User: The target is a bacterial ribbon-helix-helix domain-containing protein.

Target sequence: MCHIYASTDPAEYEQITRSVRLHGAVTSVRLERRFWAVLEELAESEGTGLPKFLETLHDEASALHGEVGNFASLLRVVCATYLDRVKQPGRRQVA

Starting nanobody: AVQLQASGGGFVQPGGSLRLSCAASGFASIIIAMGWFRQAPGKEREFVSYIDLVRRITYYEDSVKGRFTISRDNSKNTVYLQMNSLRAEDTATYYCAAEVIDLATLQPVDYWGQGTQVTVSS

A model of the two together, with the target as the first chain:
């Protein structure tokens, strides 16, 4: 078990910082490479570029909660939720 | 939250074709998959077809493979179900469904549209 995790490509958890324009201000978002890859997949599925996807996501989250205190943390949870979803069509459990 | 509007049902003779549409609209939601289910009178709702919008993978129930095709509109959150070679046993109410990540709860949620009736009869 430990050998599998220890042999994971270090590039997968390399932290990458990107600048994102939010409400006219530029902020830095630092996430592991794997999470950036997931966000790019989600943006592509929406038919947008990653910068616009992130801006929209921040705007909508801010509208719900007034402010987003830790955008990187929000993005990690979104990625985790996507990755943890049920893979069988029509079998998703309703809370 | 997401709202789903299904349309395109109707009456058709065996061997005919219909095209169902489902348009999704919403706020604070990331739609990751959409699909179709059907329910005939006296029967349980059954899976028909589903498309994973992120991975671009389609799924079909065995009895509709080769006859039905699910697709998406590149410029809209709209999916289609092209139904060819229709049979009497395809008669049912067809429901659109969407799998989303809800930004308010950060949980996966399924949304359902109102049904559209498909009747295949001589």
């Amino acid at each position: 078990m430990c050998h599998i995790y220890a042999s994971t490509d270090p590039a997968e958890y390399e932290q990458i910082t990107r600048s994102v324009r939010l409400h006219g201000a530029v902020t830095s978002v630092r996430l592991e490479r794997r999470f950036w890859a997931v966000l790019e997949e989600l943006a592509e599925s929406e038919g947008t570029g990653l910068p616009k996807f992130l801006e929209t996501l921040h705007d909508e989250a801010s509208a719900l909660h007034g402010e987003v205190g830790n955008f990187a943390s929000l993005l990690r949870v979104v990625c985790a939720t996507y990755l943890d979803r049920v893979k069988q069509p029509g079998r998703r459990q309703v809370a | 939250a997401v709202q789903l509007q299904a349309s395109g049902g109707g009456f058709v003779q065996p061997g005919g074709s219909l095209r169902l549409s489902c348009a999704a609209s919403g706020f604070a939601s990331i739609i990751i998959a959409m699909g179709w289910f059907r329910q005939a009178p006296g029967k349980e709702r059954e899976f028909v077809s589903y498309i994973d919008l992120v991975r671009r993978i389609t799924y079909y129930e065995d009895s509709v493979k080769g006859r039905f095709t699910i697709s998406r509109d590149n410029s809209k959150n709209t999916v289609y179900l092209q139904m060819n070679s229709l049979r009497a046993e395809d008669t049912a109410t067809y429901y659109c469904a969407a799998e989303v990540i809800d930004l308010a709860t950060l949980q996966p949620v399924d949304y359902w549209g109102q049904g559209t009736q498909v009747t295949v009869s001589s």

Reply: All structures and binding outcomes here are computational estimates, and none has been measured.

User: Numbering sequentially along each chain, what does I31K/R55I do to the nanobody in the first round?

Reply: Predicted affinity decreases. In CDR1, I31 only grazes target E46, whereas K31 makes a salt bridge and a backbone hydrogen bond with it. In CDR2, R55I removes a positive charge near target R85. Both look attractive, but binder F27 loses target A63 and L64, and binder F47 loses target P89, which may outweigh the gains.

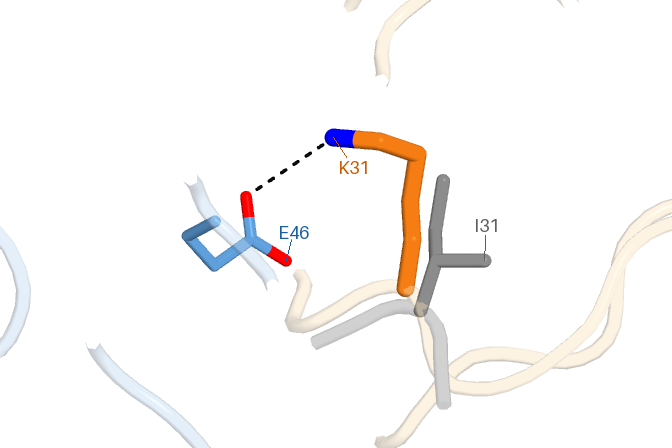
I31K beside target E46, with the old side chain gray, the new one orange and the target's residues blue. Each close-up shows one of several predicted models, with close polar atoms joined by dashes; the discussion ignores those that don't recur across predictions.

User: What about I32W/E99Q?

Reply: It ranks far worse, with no reliable pose. In the parent, still the starting design, I32 rests against target Y82 and R85, while E99 in CDR3 pairs with target R85 and R92. Tryptophan may be too bulky, and glutamine gives up the charge, but their effects cannot be separated.

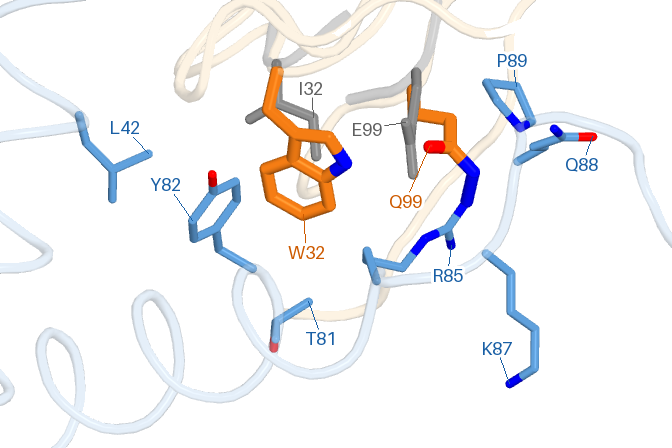
I32W/E99Q with target residues including T81, Y82 and R85.

User: And I30S/Y59F/L106M?

Reply: This is expected to hurt greatly. The parent's I30 meets target L57, its Y59 meets target P89, and its L106 lies against target L74 and V77. The variant cannot be placed with confidence, so disrupted hydrophobic packing is only a plausible explanation.

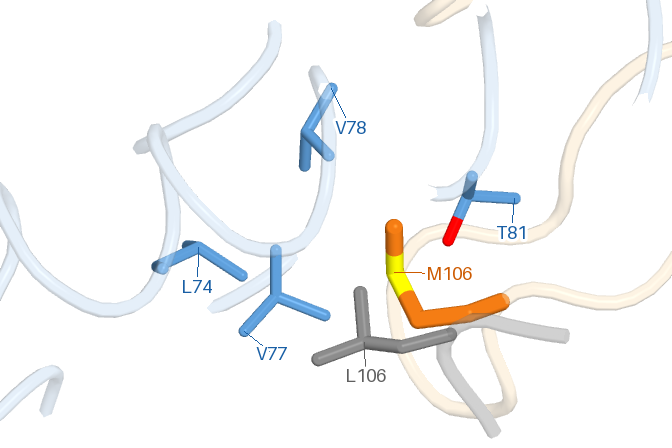
L106M near target L74, V77, V78 and T81.

User: How does A28G fare?

Reply: Predicted affinity increases, making this the parent. Glycine keeps this CDR1 position's backbone hydrogen bond to target E60 but gives up alanine's contact with target L64. Packing elsewhere on target L57, T81 and P89 also disappears, so the contacts do not explain the gain. Glycine may allow a more comfortable loop conformation.

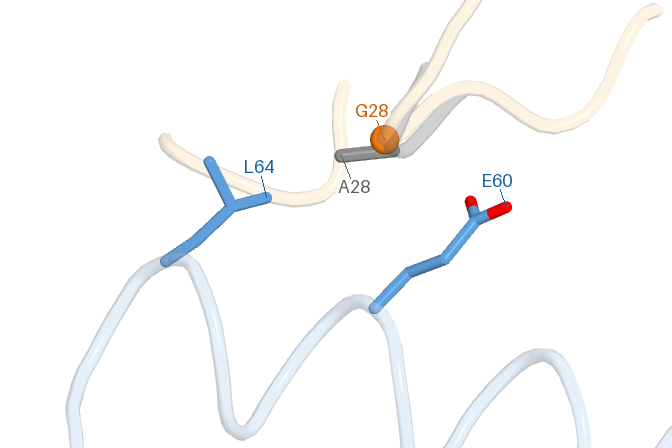
A28G beside target E60 and L64.

User: What happens with Y50N/V54A?

Reply: It ranks about the same, and the parent stays. In CDR2, N50 loses tyrosine's contact with target P89, while A54 still meets target E41, S45 and Y82. The pose shifts, and new contacts, including a salt bridge from binder R55 to target E41, may compensate.

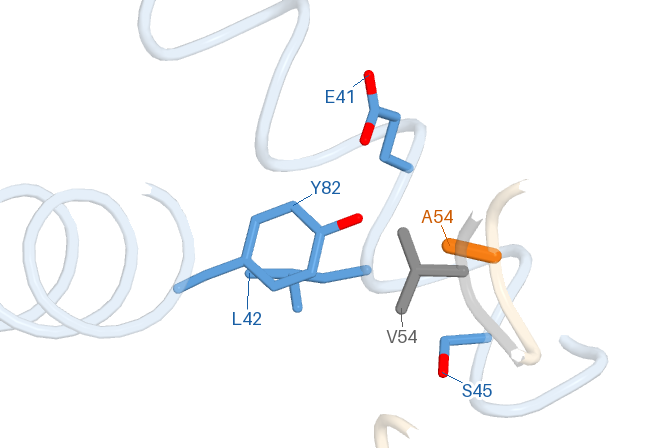
V54A among target E41, L42, S45 and Y82.

User: What about S29N/L106N/P108D?

Reply: Predicted affinity is far lower, and no dependable pose emerges. The parent's S29 and P108 only brush the target, but its L106 sits against target L74 and V77, with a backbone hydrogen bond to T81. A polar asparagine on that hydrophobic patch is a reasonable suspect, though it is not tested alone.

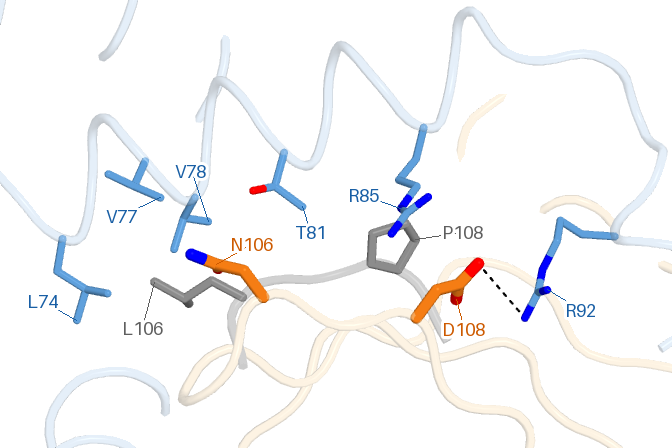
L106N/P108D with target residues including L74, V77, T81 and R85.

User: And S29V/D52Q/D110V?

Reply: This ranks better and is carried forward. Binder position 29 still only skims target E60. Q52 in CDR2 reaches target V86, where the parent's aspartate has no steady partner, and V110 in CDR3 gives up contact with target R92. Binder R55 gains a salt bridge to target E41 and framework R72 a hydrogen bond to target S45, while binder R56 loses its bridge to target E44. The benefit may come from this rearrangement around CDR2, but no single substitution can be credited.

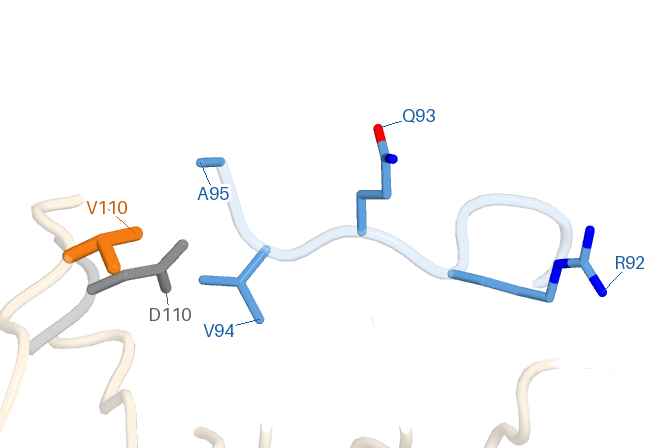
D110V near target R92, Q93, V94 and A95.

User: What does V54I/E99D do?

Reply: The pair is predicted to be harmful. I54 adds target L42 to valine's contacts, and D99 keeps the salt bridge to target R85, but binder L103 comes away from target L57. Even conservative changes in length may disturb how the loops sit.

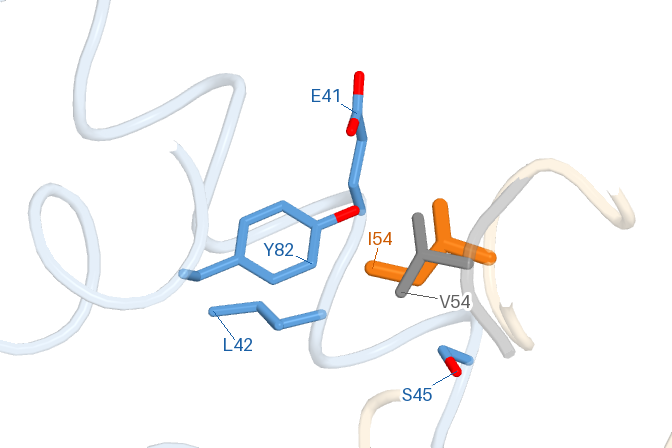
V54I among target E41, L42, S45 and Y82.

User: How about G28K/V54N?

Reply: Predicted affinity decreases sharply. N54 adds hydrogen bonds to target E41 and Y82, and K28 keeps its backbone bond while leaning on target E60 and L64. However, neighboring binder F27 loses target E60, A63 and L64, suggesting that lysine displaces a valuable aromatic ring.

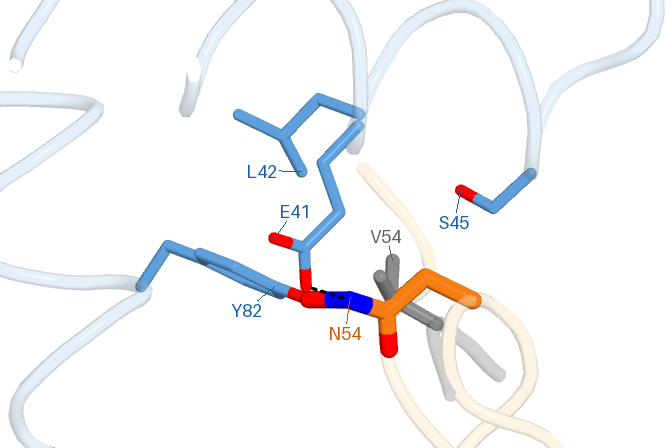
V54N with target E41, L42, S45 and Y82.

User: What comes of L53E/A104Y?

Reply: It ranks worse. E53, like leucine, hardly reaches target S45. In CDR3, Y104 turns a glancing contact with target L64 and H65 into packing, plus a backbone hydrogen bond to H65. Meanwhile binder R72 loses its hydrogen bonds to target S45, which may cost more than tyrosine adds.

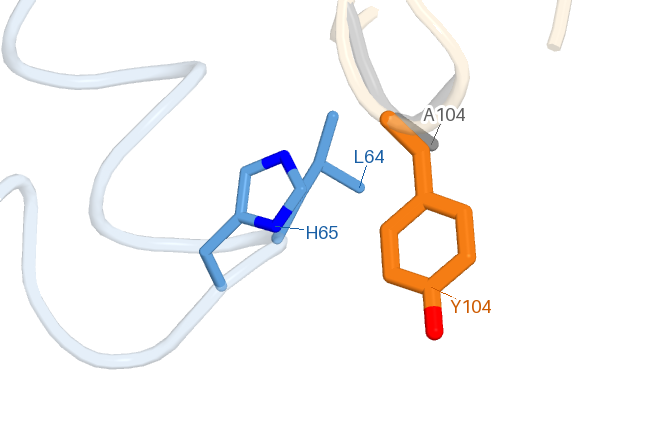
A104Y beside target L64 and H65.

User: And V54M/L103S/A104H?

Reply: These substitutions are predicted to be very harmful, leaving no trustworthy pose. The parent's V54 fits against target E41, S45 and Y82, its L103 against target L57, and its A104 lies near target L64 and H65. Crowding by the larger residues or loss of leucine's hydrophobic contact could be responsible.

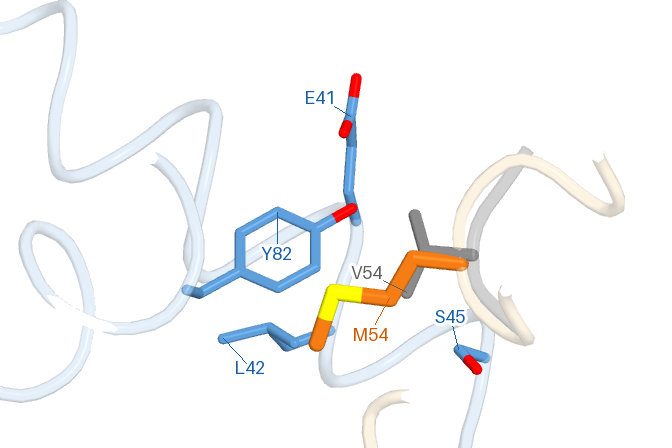
V54M laid onto the parent's pose, with target E41, L42, S45 and Y82.

User: What about R55K alone?

Reply: It is predicted to be harmless, with no clear gain, so the parent keeps arginine. Lysine preserves the salt bridge to target E41, suggesting that either positive side chain serves. Binder F37 also picks up target Q93, without evident benefit.

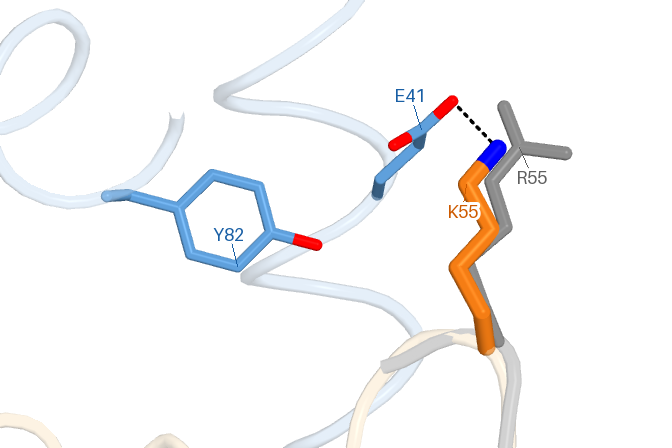
R55K near target E41 and Y82.

User: How does G28D/Y50Q/L53I do?

Reply: It ranks far worse. Binder positions 50 and 53 have little target contact before or after. D28 keeps the backbone bond and meets target L64, but puts a negative charge beside target E60. Binder F27 again loses its packing, as in the round with K28. Since this happens with either charge, size at position 28 may matter beyond any repulsion.

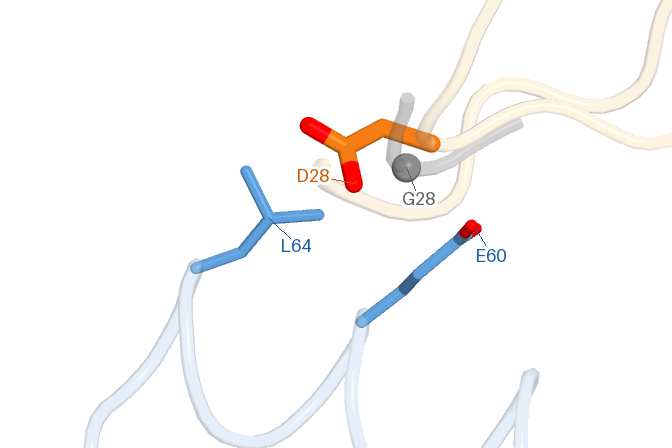
G28D beside target E60 and L64.

User: What happens with D102S/P108A?

Reply: Predicted affinity is higher, and this becomes the parent. Locally, CDR3 changes little: neither residue at 102 has a steady target contact, and A108 meets target R85 as proline does. Binder I30 regains target L57, while binder L106 loses target L74. The loop may settle differently, but the contacts give no clear explanation.

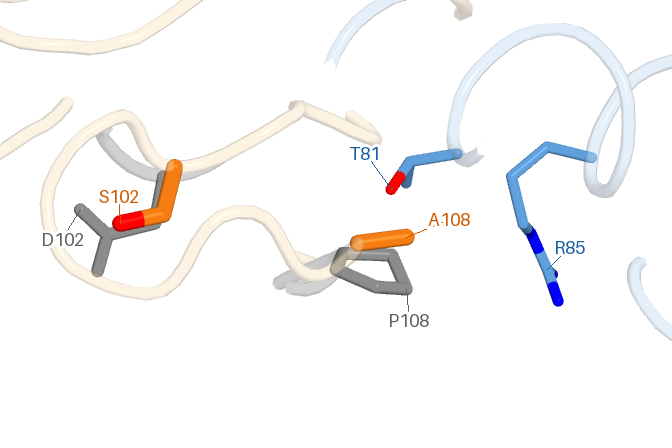
D102S/P108A with target T81 and R85.

User: And G28A/Q52D/A108P?

Reply: Restoring these starting residues is expected to hurt. A28 keeps the backbone bond to target E60, D52 gains a salt bridge to target R85, and P108 meets target T81 instead of R85. Other contacts appear too, although binder R72 loses a hydrogen bond to target S45. The cause is unclear, but the result agrees with the rounds that replace these residues.

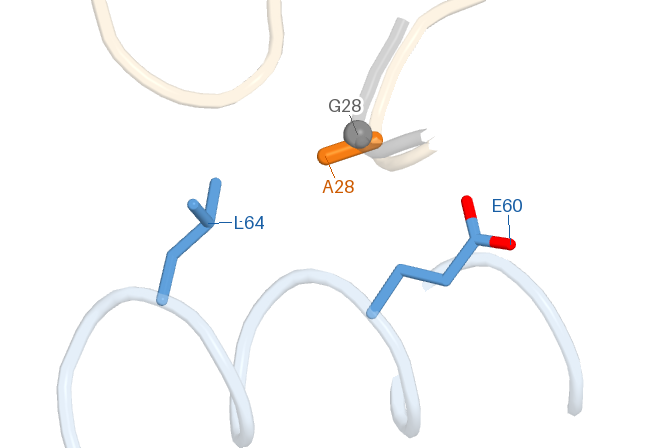
G28A beside target E60 and L64.

User: What does A108W do?

Reply: Predicted affinity decreases. Where alanine meets only target R85, tryptophan also covers target T81 and Y82 and hydrogen-bonds to the T81 backbone. Despite further CDR3 gains, binder I32 loses target R85, binder I30 loses target L57, and binder R72 loses a bond to target S45. The large ring appears to win its contacts at other residues' expense.

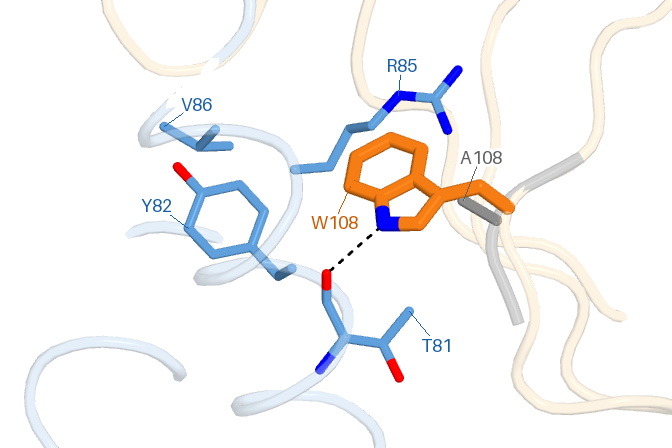
A108W among target T81, Y82, R85 and V86.

User: Which design ranks best overall?

Reply: The one carrying A28G/S29V/D52Q/D102S/P108A/D110V. It ranks far better than the start and has a confidently predicted interface.

Its sequence: AVQLQASGGGFVQPGGSLRLSCAASGFGVIIIAMGWFRQAPGKEREFVSYIQLVRRITYYEDSVKGRFTISRDNSKNTVYLQMNSLRAEDTATYYCAAEVISLATLQAVVYWGQGTQVTVSS

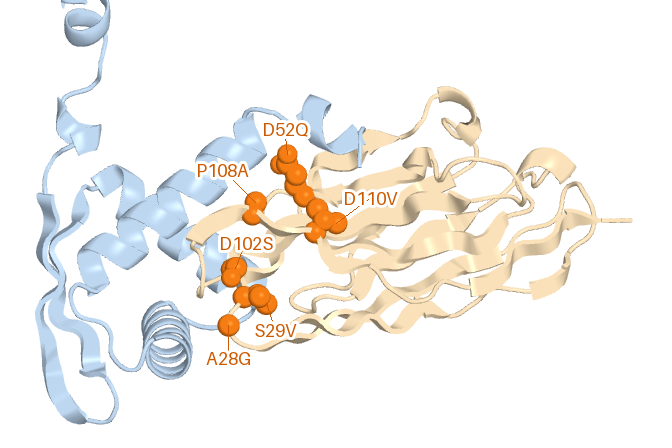
The whole final complex, with the target pale blue, the binder pale orange and side chains that differ from the start as orange spheres.

User: What does this target want from a binder?

Reply: The predictions favor hydrophobic side chains against its helices: binder F27 on target E60, A63 and L64; binder I30 and L103 on target L57; binder L106 on target V77; and binder I32 and I101 around target Y82. Polar anchors complete the modelled interface, with binder E99 bridging target R85 and R92, arginine or lysine at binder 55 facing target E41, and binder R72 hydrogen-bonding to target S45.

On the binder, they also favor glycine at 28, a compact residue such as valine at 54, and alanine over tryptophan at 108. V29, Q52, S102 and V110 are supported only in combination. They disfavor long or charged residues at 28, combinations that put polar residues at 30, 103 or 106, and bulk that adds local contacts while dislodging binder F27, I32 or R72.